Mutations in an antibody Fv modelled against a muconolactone isomerase domain-containing protein

The target was a muconolactone isomerase domain-containing protein from unclassified Chloroflexota.

Target sequence: MQFLVLTKAGTTNLPPQVMLQLVRQTFEMVLEKREPRIKQAFSFAGERAGAFIIEAGSAEELSDIVSNLPFSGVVDVSIHALTTTEQALKTIKNAEQRVAQMAPAMGR

Starting Fv, numbered sequentially along each chain: VH: QVQLQQSDAELVKPGASVKISCKASGYSFTFKGIHWAKQKPEQGLEWIGYINTNLDYTKYNEKFKGKATLTADKSSSTAYMQLNSLTSEDSAVYFCKRWAWGHWGQGTTLTVSS VL: DIQMTQSPASLSVSVGETVTITCRASENIRELVAWYQQKQGKSPQLLVYANSYLADGVPSRFSGSGSGTQYSLKINSLQSEDFGSYYCQHLFYGPLTFGGGTRLEIK

The two are predicted to dock like this:
């Protein structure tokens, strides 16, 4: 299962130089493939935020991956489970069919 | 001014349990992660574990699995450590600490005495 | 987990001497090391962060250095207020373990 993990700079009294070092070390670790379950990493252009695409089989596994990152204690994290566009389309088509089937009954 | 305020010293008998609290105070609380450490008299610091409230995740030093249980209450910005089956070896000062360069709590002295 | 081996365990020195305390990490910690001073009955206080950066208010007689797996805290011209215990801690990856500590006693 894939997860989108969004990171955003948190409120800390950490000097900016140290914050930058933690961020640099985290991205270097990712680029070196030390944690291969992190599939992609992005920085938001113009924002102090980033994103990871992480493949994990459970919430516990995901939490372990994120908690082991050098900057994990100094960023705010939000987690979003992902599905494919194909699966999302199937869900929408099923919903459209249910709504269409309900319309004749409601008009009566 | 962010501060970590720990609960008062405890004097308990062997076999009991104790729950130590660590309350973050100040304005704009963001409670992300609290580490816990143990220090026996005249000895060094041992890392007990970590709780990340954003991920609902705990990680323990293997030495403390089964001894310590870390929990948190986000609404009160308070972390807790419960220590079970207490023995004289658990007599120590226990500190909470924010990640990396964060503030340390003042310490909670636990005395386990018959 | 990354282990931090700190030496010496204790040291007795005179005011005015220069002291060096070392920590060895079990793997490369990328200079993400902090040093703390702890006085009797108090919480630890940050001296050095990210290997070589002094925390605010720390006298310039303290310095940190090192790379890879080997790190040092140096105290030049020791003062009477410098006695106490010193700890290193890695801040790199996984559980953030401490060194065993160094008790610094003034003769």
């Amino acid at each position: 299962m894939q997860f989108l993990v969004l990171t955003k700079a948190g409120t800390t009294n950490l000097p900016p130089q140290v914050m930058l070092q933690l961020v640099r070390q985290t991205f270097e670790m990712v680029l070196e493939k030390r944690e291969p379950r992190i599939k992609q990493a992005f920085s938001f252009a113009g924002e102090r935020a980033g994103a990871f695409i992480i493949e994990a089989g459970s919430a516990e596994e995901l939490s372990d991956i994120v908690s082991n990152l050098p900057f994990s204690g100094v960023v705010d994290v939000s987690i979003h489970a992902l599905t494919t566009t194909e699966q999302a389309l199937k869900t929408i088509k099923n919903a459209e069919q249910r709504v269409a089937q309900m319309a004749p009954a409601m008009g009566r | 001014q962010v501060q970590l305020q720990q609960s008062d010293a405890e004097l308990v008998k062997p076999g009991a349990s104790v729950k130590i609290s660590c309350k973050a105070s100040g304005y704009s609380f963001t409670f992300k992660g609290i580490h816990w450490a143990k220090q026996k008299p005249e000895q060094g610091l041992e890392w007990i574990g970590y709780i990340n409230t954003n991920l609902d995740y705990t990680k323990y030093n293997e030495k403390f699995k089964g001894k310590a249980t870390l929990t948190a209450d986000k609404s009160s910005s308070t972390a807790y450590m419960q220590l079970n089956s207490l023995t004289s070896e658990d007599s120590a000062v226990y500190f909470c600490k924010r990640w990396a360069w964060g503030h340390w709590g003042q310490g909670t002295t636990l005395t386990v005495s018959s | 987990d990354i282990q931090m081996t700190q030496s010496p365990a204790s040291l007795s020195v005179s005011v005015g001497e220069t002291v060096t305390i070392t920590c060895r990490a079990s793997e490369n910690i990328r200079e993400l090391v902090a040093w703390y001073q702890q006085k009797q009955g108090k919480s630890p206080q940050l001296l050095v962060y990210a290997n070589s950066y002094l925390a605010d208010g720390v006298p310039s007689r303290f310095s940190g250095s090192g790379s890879g797996t080997q790190y040092s805290l140096k105290i030049n011209s020791l003062q009477s207020e410098d006695f106490g215990s010193y700890y290193c801690q890695h801040l790199f990856y996984g559980p953030l373990t401490f060194g065993g500590g160094t008790r610094l006693e003034i003769k």

All structures and effects on binding described here were predicted by computation, not measured.

Design 1. Heavy-chain K59P + light-chain Y53V was predicted to weaken binding relative to the starting Fv, the first template. Heavy-chain K59, in CDR-H2, had formed a salt bridge with target D64 and a hydrogen bond to target N68, neither of which a proline side chain can supply. Light-chain Y53, in CDR-L2, had rested against target Q17. The variant could not be placed reliably, so its contacts were unknown.

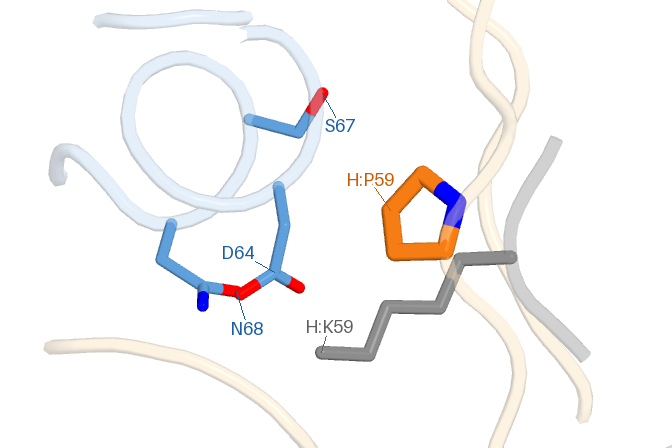
Heavy-chain K59P near target D64, S67 and N68, with the old side chain in gray, the new one in orange and target residues in blue. Here and below, any dashes link polar atoms that lie close in one sampled model; a bond that most other predictions lack is treated as absent in the text.

Design 2. Light-chain Y49W + Y53G + Y93E was computed to be unfavorable. In the template, these tyrosines lay against target P15 and V18 (framework Y49), Q17 (Y53), and M29 and N68 (Y93, in CDR-L3). Removing two rings and enlarging the third may have spoiled the fit, but no dependable binding mode emerged to show how.

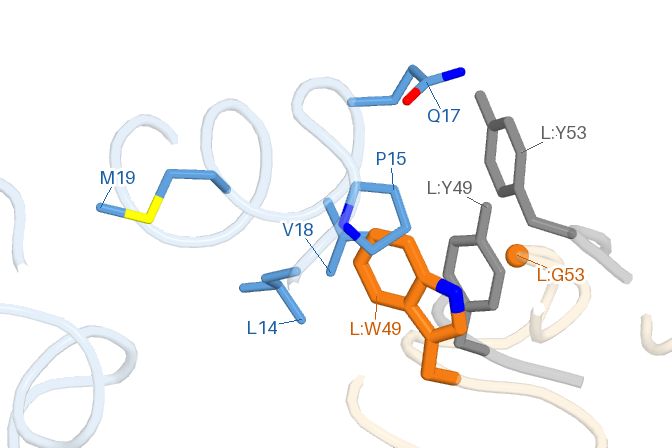
Light-chain Y49W + Y53G, superimposed on the template's pose, near target P15, Q17 and V18.

Design 3. With heavy-chain F29E, computed binding went up, and this design became the template. The CDR-H1 phenylalanine had made no consistent contact with the target. The glutamate only grazed target T11, while heavy-chain W99 lost its contact with target V74. These changes did not explain the gain.

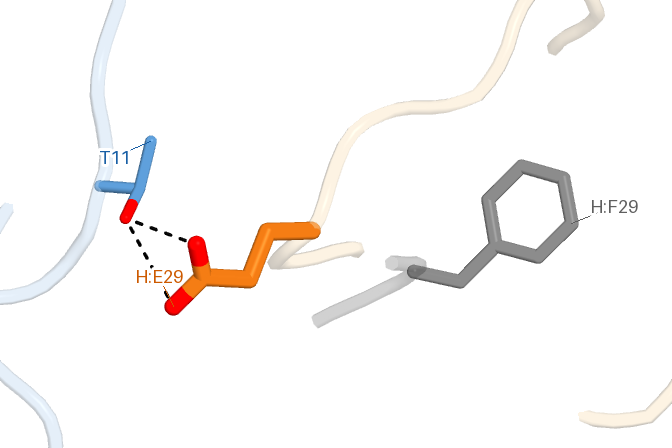
Heavy-chain F29E beside target T11.

Design 4. Heavy-chain N54Q + A100Y was predicted to strengthen binding, and both mutations were carried forward. In CDR-H2, N54 had only skimmed the target strand at V75, D76 and V77. Glutamine, longer by one methylene, hydrogen-bonded to the backbone of target V75 and V77. In CDR-H3, the tyrosine lay against target G73 and V74, where alanine had made no lasting contact. Greater reach plausibly helped at both sites, although neither mutation was tested alone.

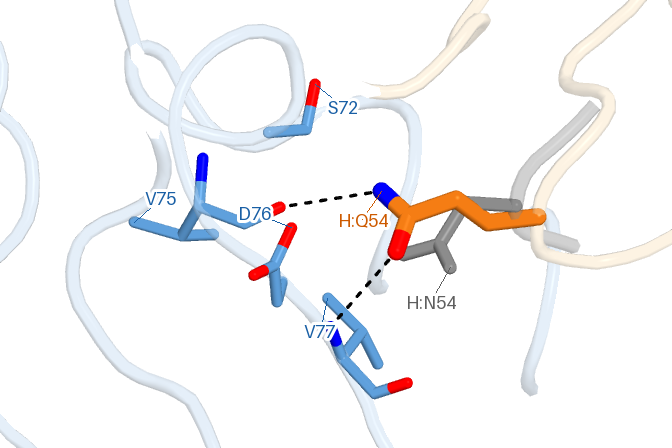
Heavy-chain N54Q beside target V75, D76 and V77.

Design 5. The modelled interaction became stronger with heavy-chain G33F, which joined the template. The CDR-H1 glycine had offered the target no side chain, whereas the phenylalanine settled against target S67, S72 and G73. Such small residues leave room for a flat ring to approach the backbone. Filling this space apparently outweighed the loss of the contacts that heavy-chain K32 and Y100 had made with target G73.

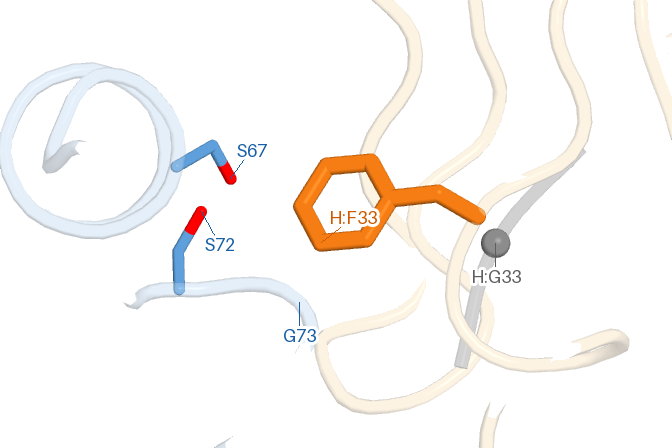
Heavy-chain G33F with target S67, S72 and G73.

Design 6. Light-chain F92Y was predicted to be tolerated, with no clear gain, and the template was kept. The CDR-L3 phenylalanine had packed against target M29 and P70, while the tyrosine made only glancing contact with these and with target R34 and N68. New contacts from heavy-chain K32 to target G73 and from heavy-chain Y57 to target E60 may have offset the looser fit.

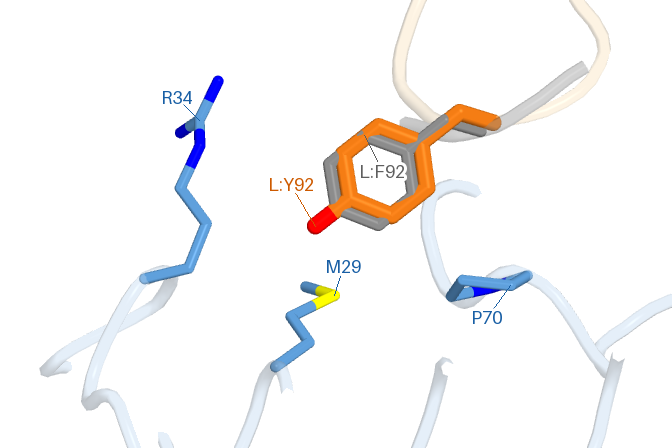
Light-chain F92Y near target M29, R34 and P70.

Design 7. Light-chain Y93F left computed binding essentially unchanged and was not adopted. The ring stayed against target M29, R34 and N68, but the hydrogen bond to target E35 disappeared with the hydroxyl. Elsewhere, light-chain A50 and Y53 reached target V18, and light-chain L32 left target Q21. The hydroxyl thus appeared dispensable.

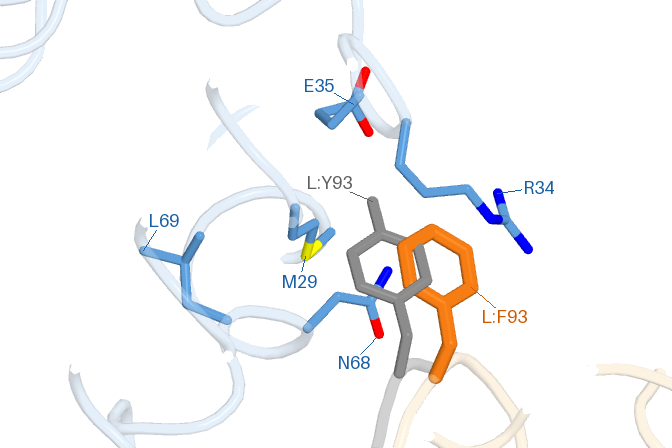
Light-chain Y93F among target M29, R34, E35 and N68.

Design 8. Light-chain Y53S was computed to be neutral, and the template stood. The short serine gave up the tyrosine's contact with target Q17 and found no replacement. That contact probably contributed little, which suggested that losing this ring was not, alone, the problem in designs 1 and 2.

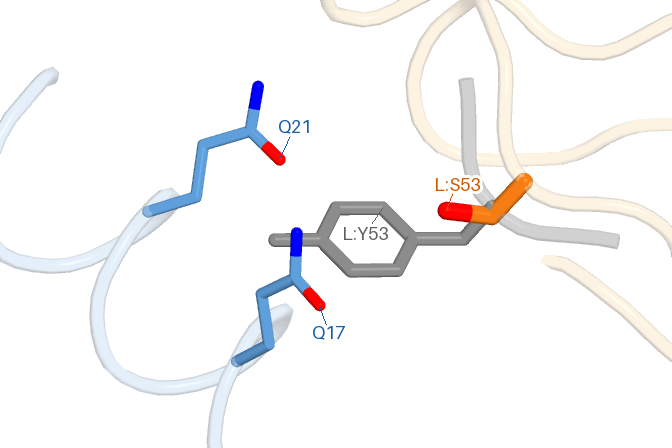
Light-chain Y53S near target Q17 and Q21.

Design 9. Heavy-chain Y27H + F33L + light-chain R30G was predicted to be damaging. In CDR-L1, glycine kept the backbone hydrogen bond to target Q25 but lost the arginine's packing there and its salt bridge with target E32. Heavy-chain L33 only brushed target S72 and G73, while heavy-chain H27 came into faint contact with target N13. Light-chain L32 and Y49 also lost packing. New links from light-chain N28 to target R34 and from light-chain E31 to target R24 evidently did not compensate, though the cost could not be assigned to any one mutation.

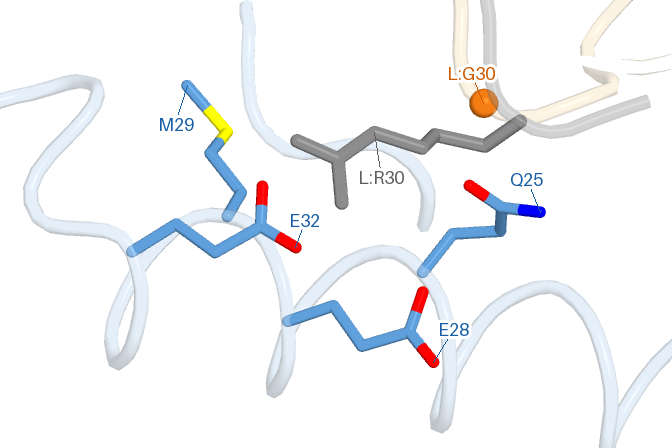
Light-chain R30G beside target Q25, E28, M29 and E32.

Design 10. Computed binding went down with heavy-chain Y50F. Both rings packed against target S67 from CDR-H2, and the variant even added contacts with target E60 and V18 elsewhere. Only a hydroxyl had been removed, and the contacts did not reveal why it mattered.

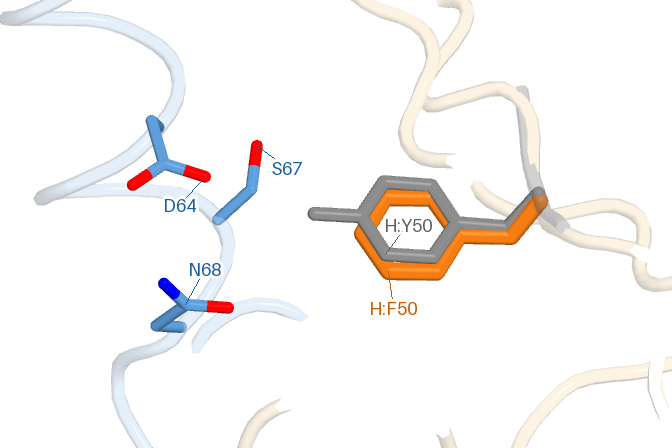
Heavy-chain Y50F near target D64, S67 and N68.

Design 11. Heavy-chain F33Y + K59T + light-chain Y93W was predicted to weaken binding greatly. Heavy-chain Y33 gained a hydrogen bond to target S72 but no longer lay against target S67. The short, neutral threonine lost the salt bridge with target D64. The tryptophan retained target M29 and N68 but not R34 or E35, and heavy-chain Q54 lost its bond to target V75. Any of these losses could have contributed.

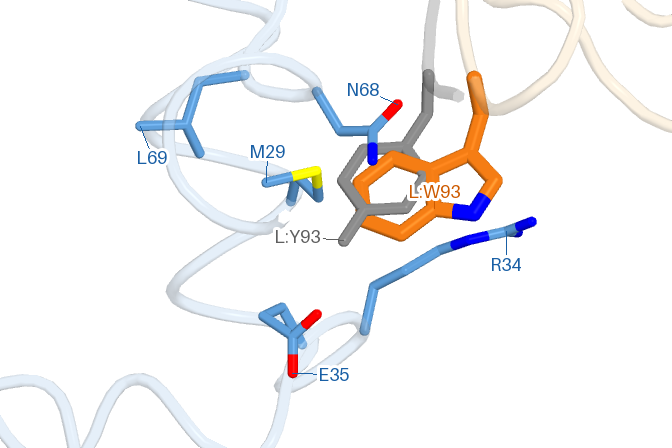
Light-chain Y93W among target M29, R34, E35 and N68.

Design 12. The modelled interaction was much weaker with heavy-chain Y57W + light-chain Y53Q + F92I. In the template, heavy-chain Y57 of CDR-H2 lay along the target helix at S63, D64 and S67 and hydrogen-bonded to D64. Tryptophan is bulkier and lacks the hydroxyl, while isoleucine removed the ring facing target M29 and P70. Given design 8, these seemed likelier causes than light-chain Y53Q, but the variant's placement was too uncertain to tell.

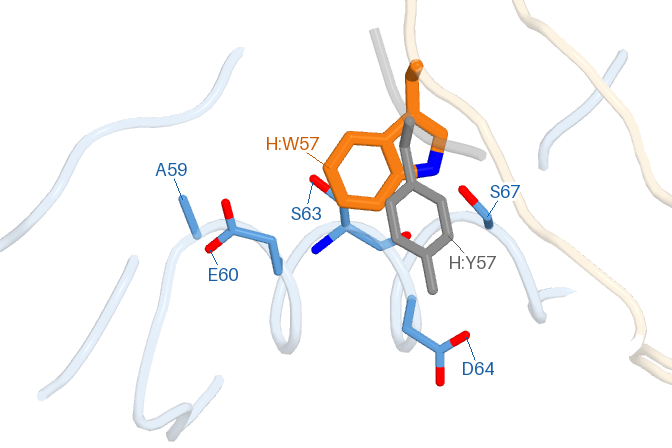
Heavy-chain Y57W, superimposed on the template's pose, near target E60, S63, D64 and S67.

Design 13. Heavy-chain F33Y + light-chain G94D was computed to be strongly unfavorable. As in design 11, the tyrosine bonded to target S72 and gave up target S67. The CDR-L3 aspartate, like the glycine before it, only grazed target N68, but neighboring light-chain F92 shifted from target P70 to R34, and light-chain Y93 lost its bond to target E35. Replacing a flexible glycine with a charged residue may have disturbed this loop. Heavy-chain F33Y, shared by two large predicted losses, was also suspect but was never tested alone.

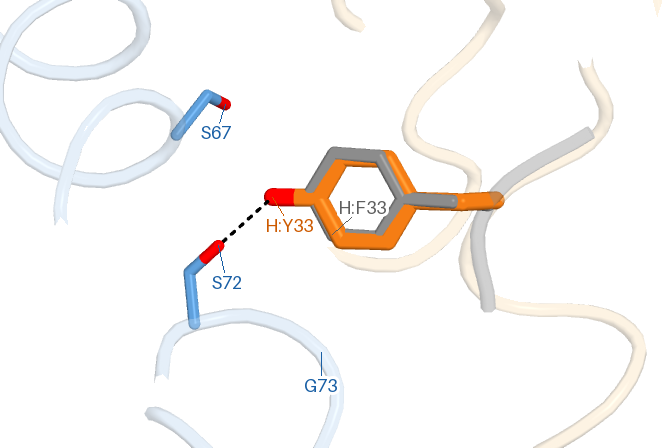
Heavy-chain F33Y with target S67, S72 and G73.

Design 14. Heavy-chain W101F + light-chain L91H + F92W was predicted to be advantageous, and all three mutations entered the template. Light-chain W92 kept target M29 and P70 and extended to target Q25 and R34. In CDR-H3, the smaller F101 kept target L14 and exchanged target P15 for L22, a suitably nonpolar partner. Light-chain residue 91 made no consistent target contact before or after. Light-chain G94 gained a backbone hydrogen bond to target N68, although light-chain R30 and L32 lost some packing. The broader tryptophan ring was a plausible source of the gain, but its share was not isolated.

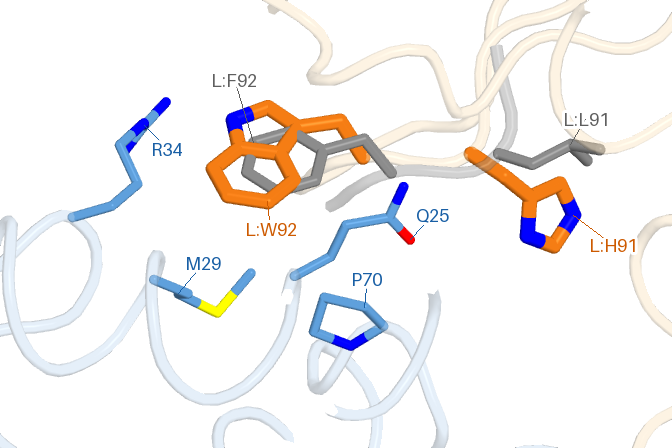
Light-chain F92W + L91H near target Q25, M29, R34 and P70.

Design 15. Heavy-chain L55F lowered computed binding. The CDR-H2 ring retained the leucine's contacts with target S63 and V66 and added target V77 and I79. However, adjacent heavy-chain Q54 lost its hydrogen bond to target V75 and its packing against target D76 and V77. The extra bulk probably displaced the glutamine from the strand, costing more than the added hydrophobic contact returned.

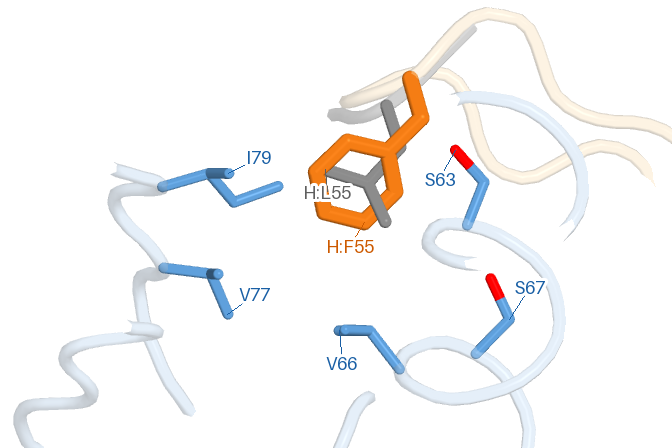
Heavy-chain L55F among target S63, V66, V77 and I79.

Design 16. The modelled interaction weakened with heavy-chain K59R + F101Y + light-chain L32Y. The arginine preserved the salt bridge with target D64 and added a hydrogen bond to target N68. Heavy-chain Y101 traded target L22 for V18. In CDR-L1, Y32 hydrogen-bonded to target R24 and E28 but left target P70. Light-chain W92 also lost target P70, and light-chain R30 lost its backbone bond to target Q25. The new polar bonds may have come at the expense of close packing, though the mutations were not separated.

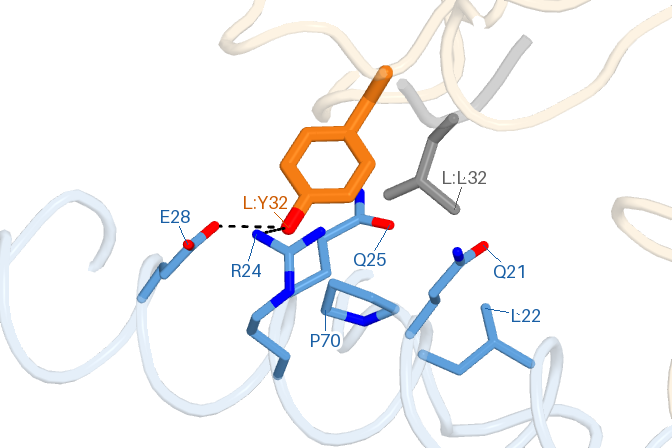
Light-chain L32Y near target R24, Q25, E28 and P70.

Design 17. Heavy-chain Y50F, made on the current template, was again predicted to be unfavorable. The ring still lay against target S67, and no other contact changed. The repeat supported a preference for tyrosine without explaining it.

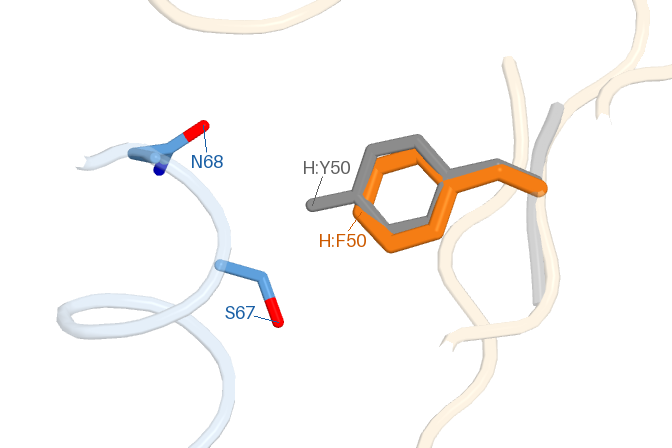
Heavy-chain Y50F near target S67 and N68.

Design 18. Light-chain Y93F, also revisited, had no clear effect on computed binding and was not retained. Packing against target M29, R34 and N68 persisted without the hydrogen bond to target E35, again suggesting that this bond added little.

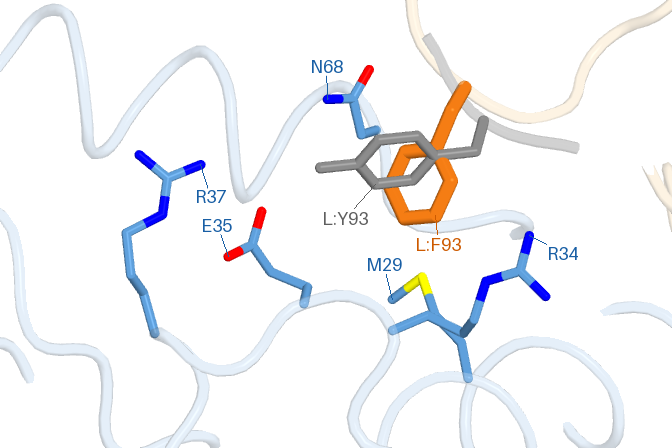
Light-chain Y93F among target M29, R34, E35 and N68.

Design 14 was the best overall and was predicted to bind far more strongly than the starting Fv, with a confidently modelled interface. It carried heavy-chain F29E + G33F + N54Q + A100Y + W101F and light-chain L91H + F92W.

Final sequence: VH: QVQLQQSDAELVKPGASVKISCKASGYSETFKFIHWAKQKPEQGLEWIGYINTQLDYTKYNEKFKGKATLTADKSSSTAYMQLNSLTSEDSAVYFCKRWYFGHWGQGTTLTVSS VL: DIQMTQSPASLSVSVGETVTITCRASENIRELVAWYQQKQGKSPQLLVYANSYLADGVPSRFSGSGSGTQYSLKINSLQSEDFGSYYCQHHWYGPLTFGGGTRLEIK

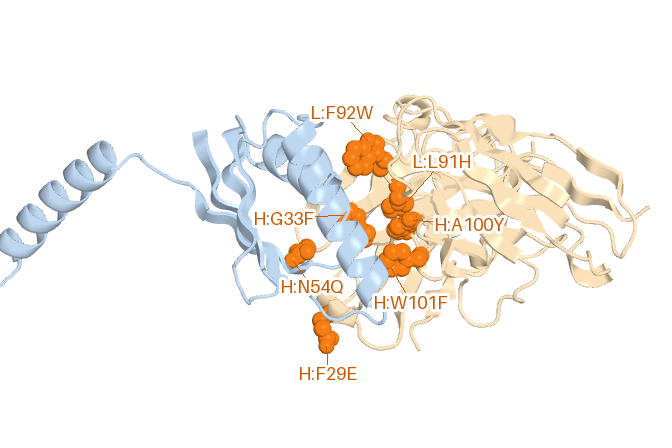
The final complex, with the target in pale blue, the Fv in pale orange and side chains that differ from the start as orange spheres.

On the heavy chain, the predictions favored phenylalanine at 33 over target S67, S72 and G73, tyrosine at 50, and glutamine at 54 reaching the backbone of target V75 and V77, with a compact leucine beside it at 55. Heavy-chain Y57 and K59 supplied polar partners for target D64, while heavy-chain W99 and F101 covered the nonpolar surface around target L14, L22, F71 and V74. Glutamate was favored at heavy-chain 29 for reasons that remained unclear.

On the light chain, the predictions favored aromatic rings at 92 and 93 against target M29, R34, N68 and P70, with tryptophan at 92 in the best design. Light-chain E27 and R30 complemented the charges of target R34 and E32. The ring at light-chain 53 and the hydroxyl at light-chain 93 appeared optional.

The predictions argued against phenylalanine at heavy-chain 50 or 55. With less certainty, because the mutations came in groups, they also disfavored replacing heavy-chain F33 or Y57 or light-chain L32 or G94, and removing the charge at heavy-chain 59 or light-chain 30. Added contacts did not reliably raise computed binding, particularly when neighboring residues lost theirs.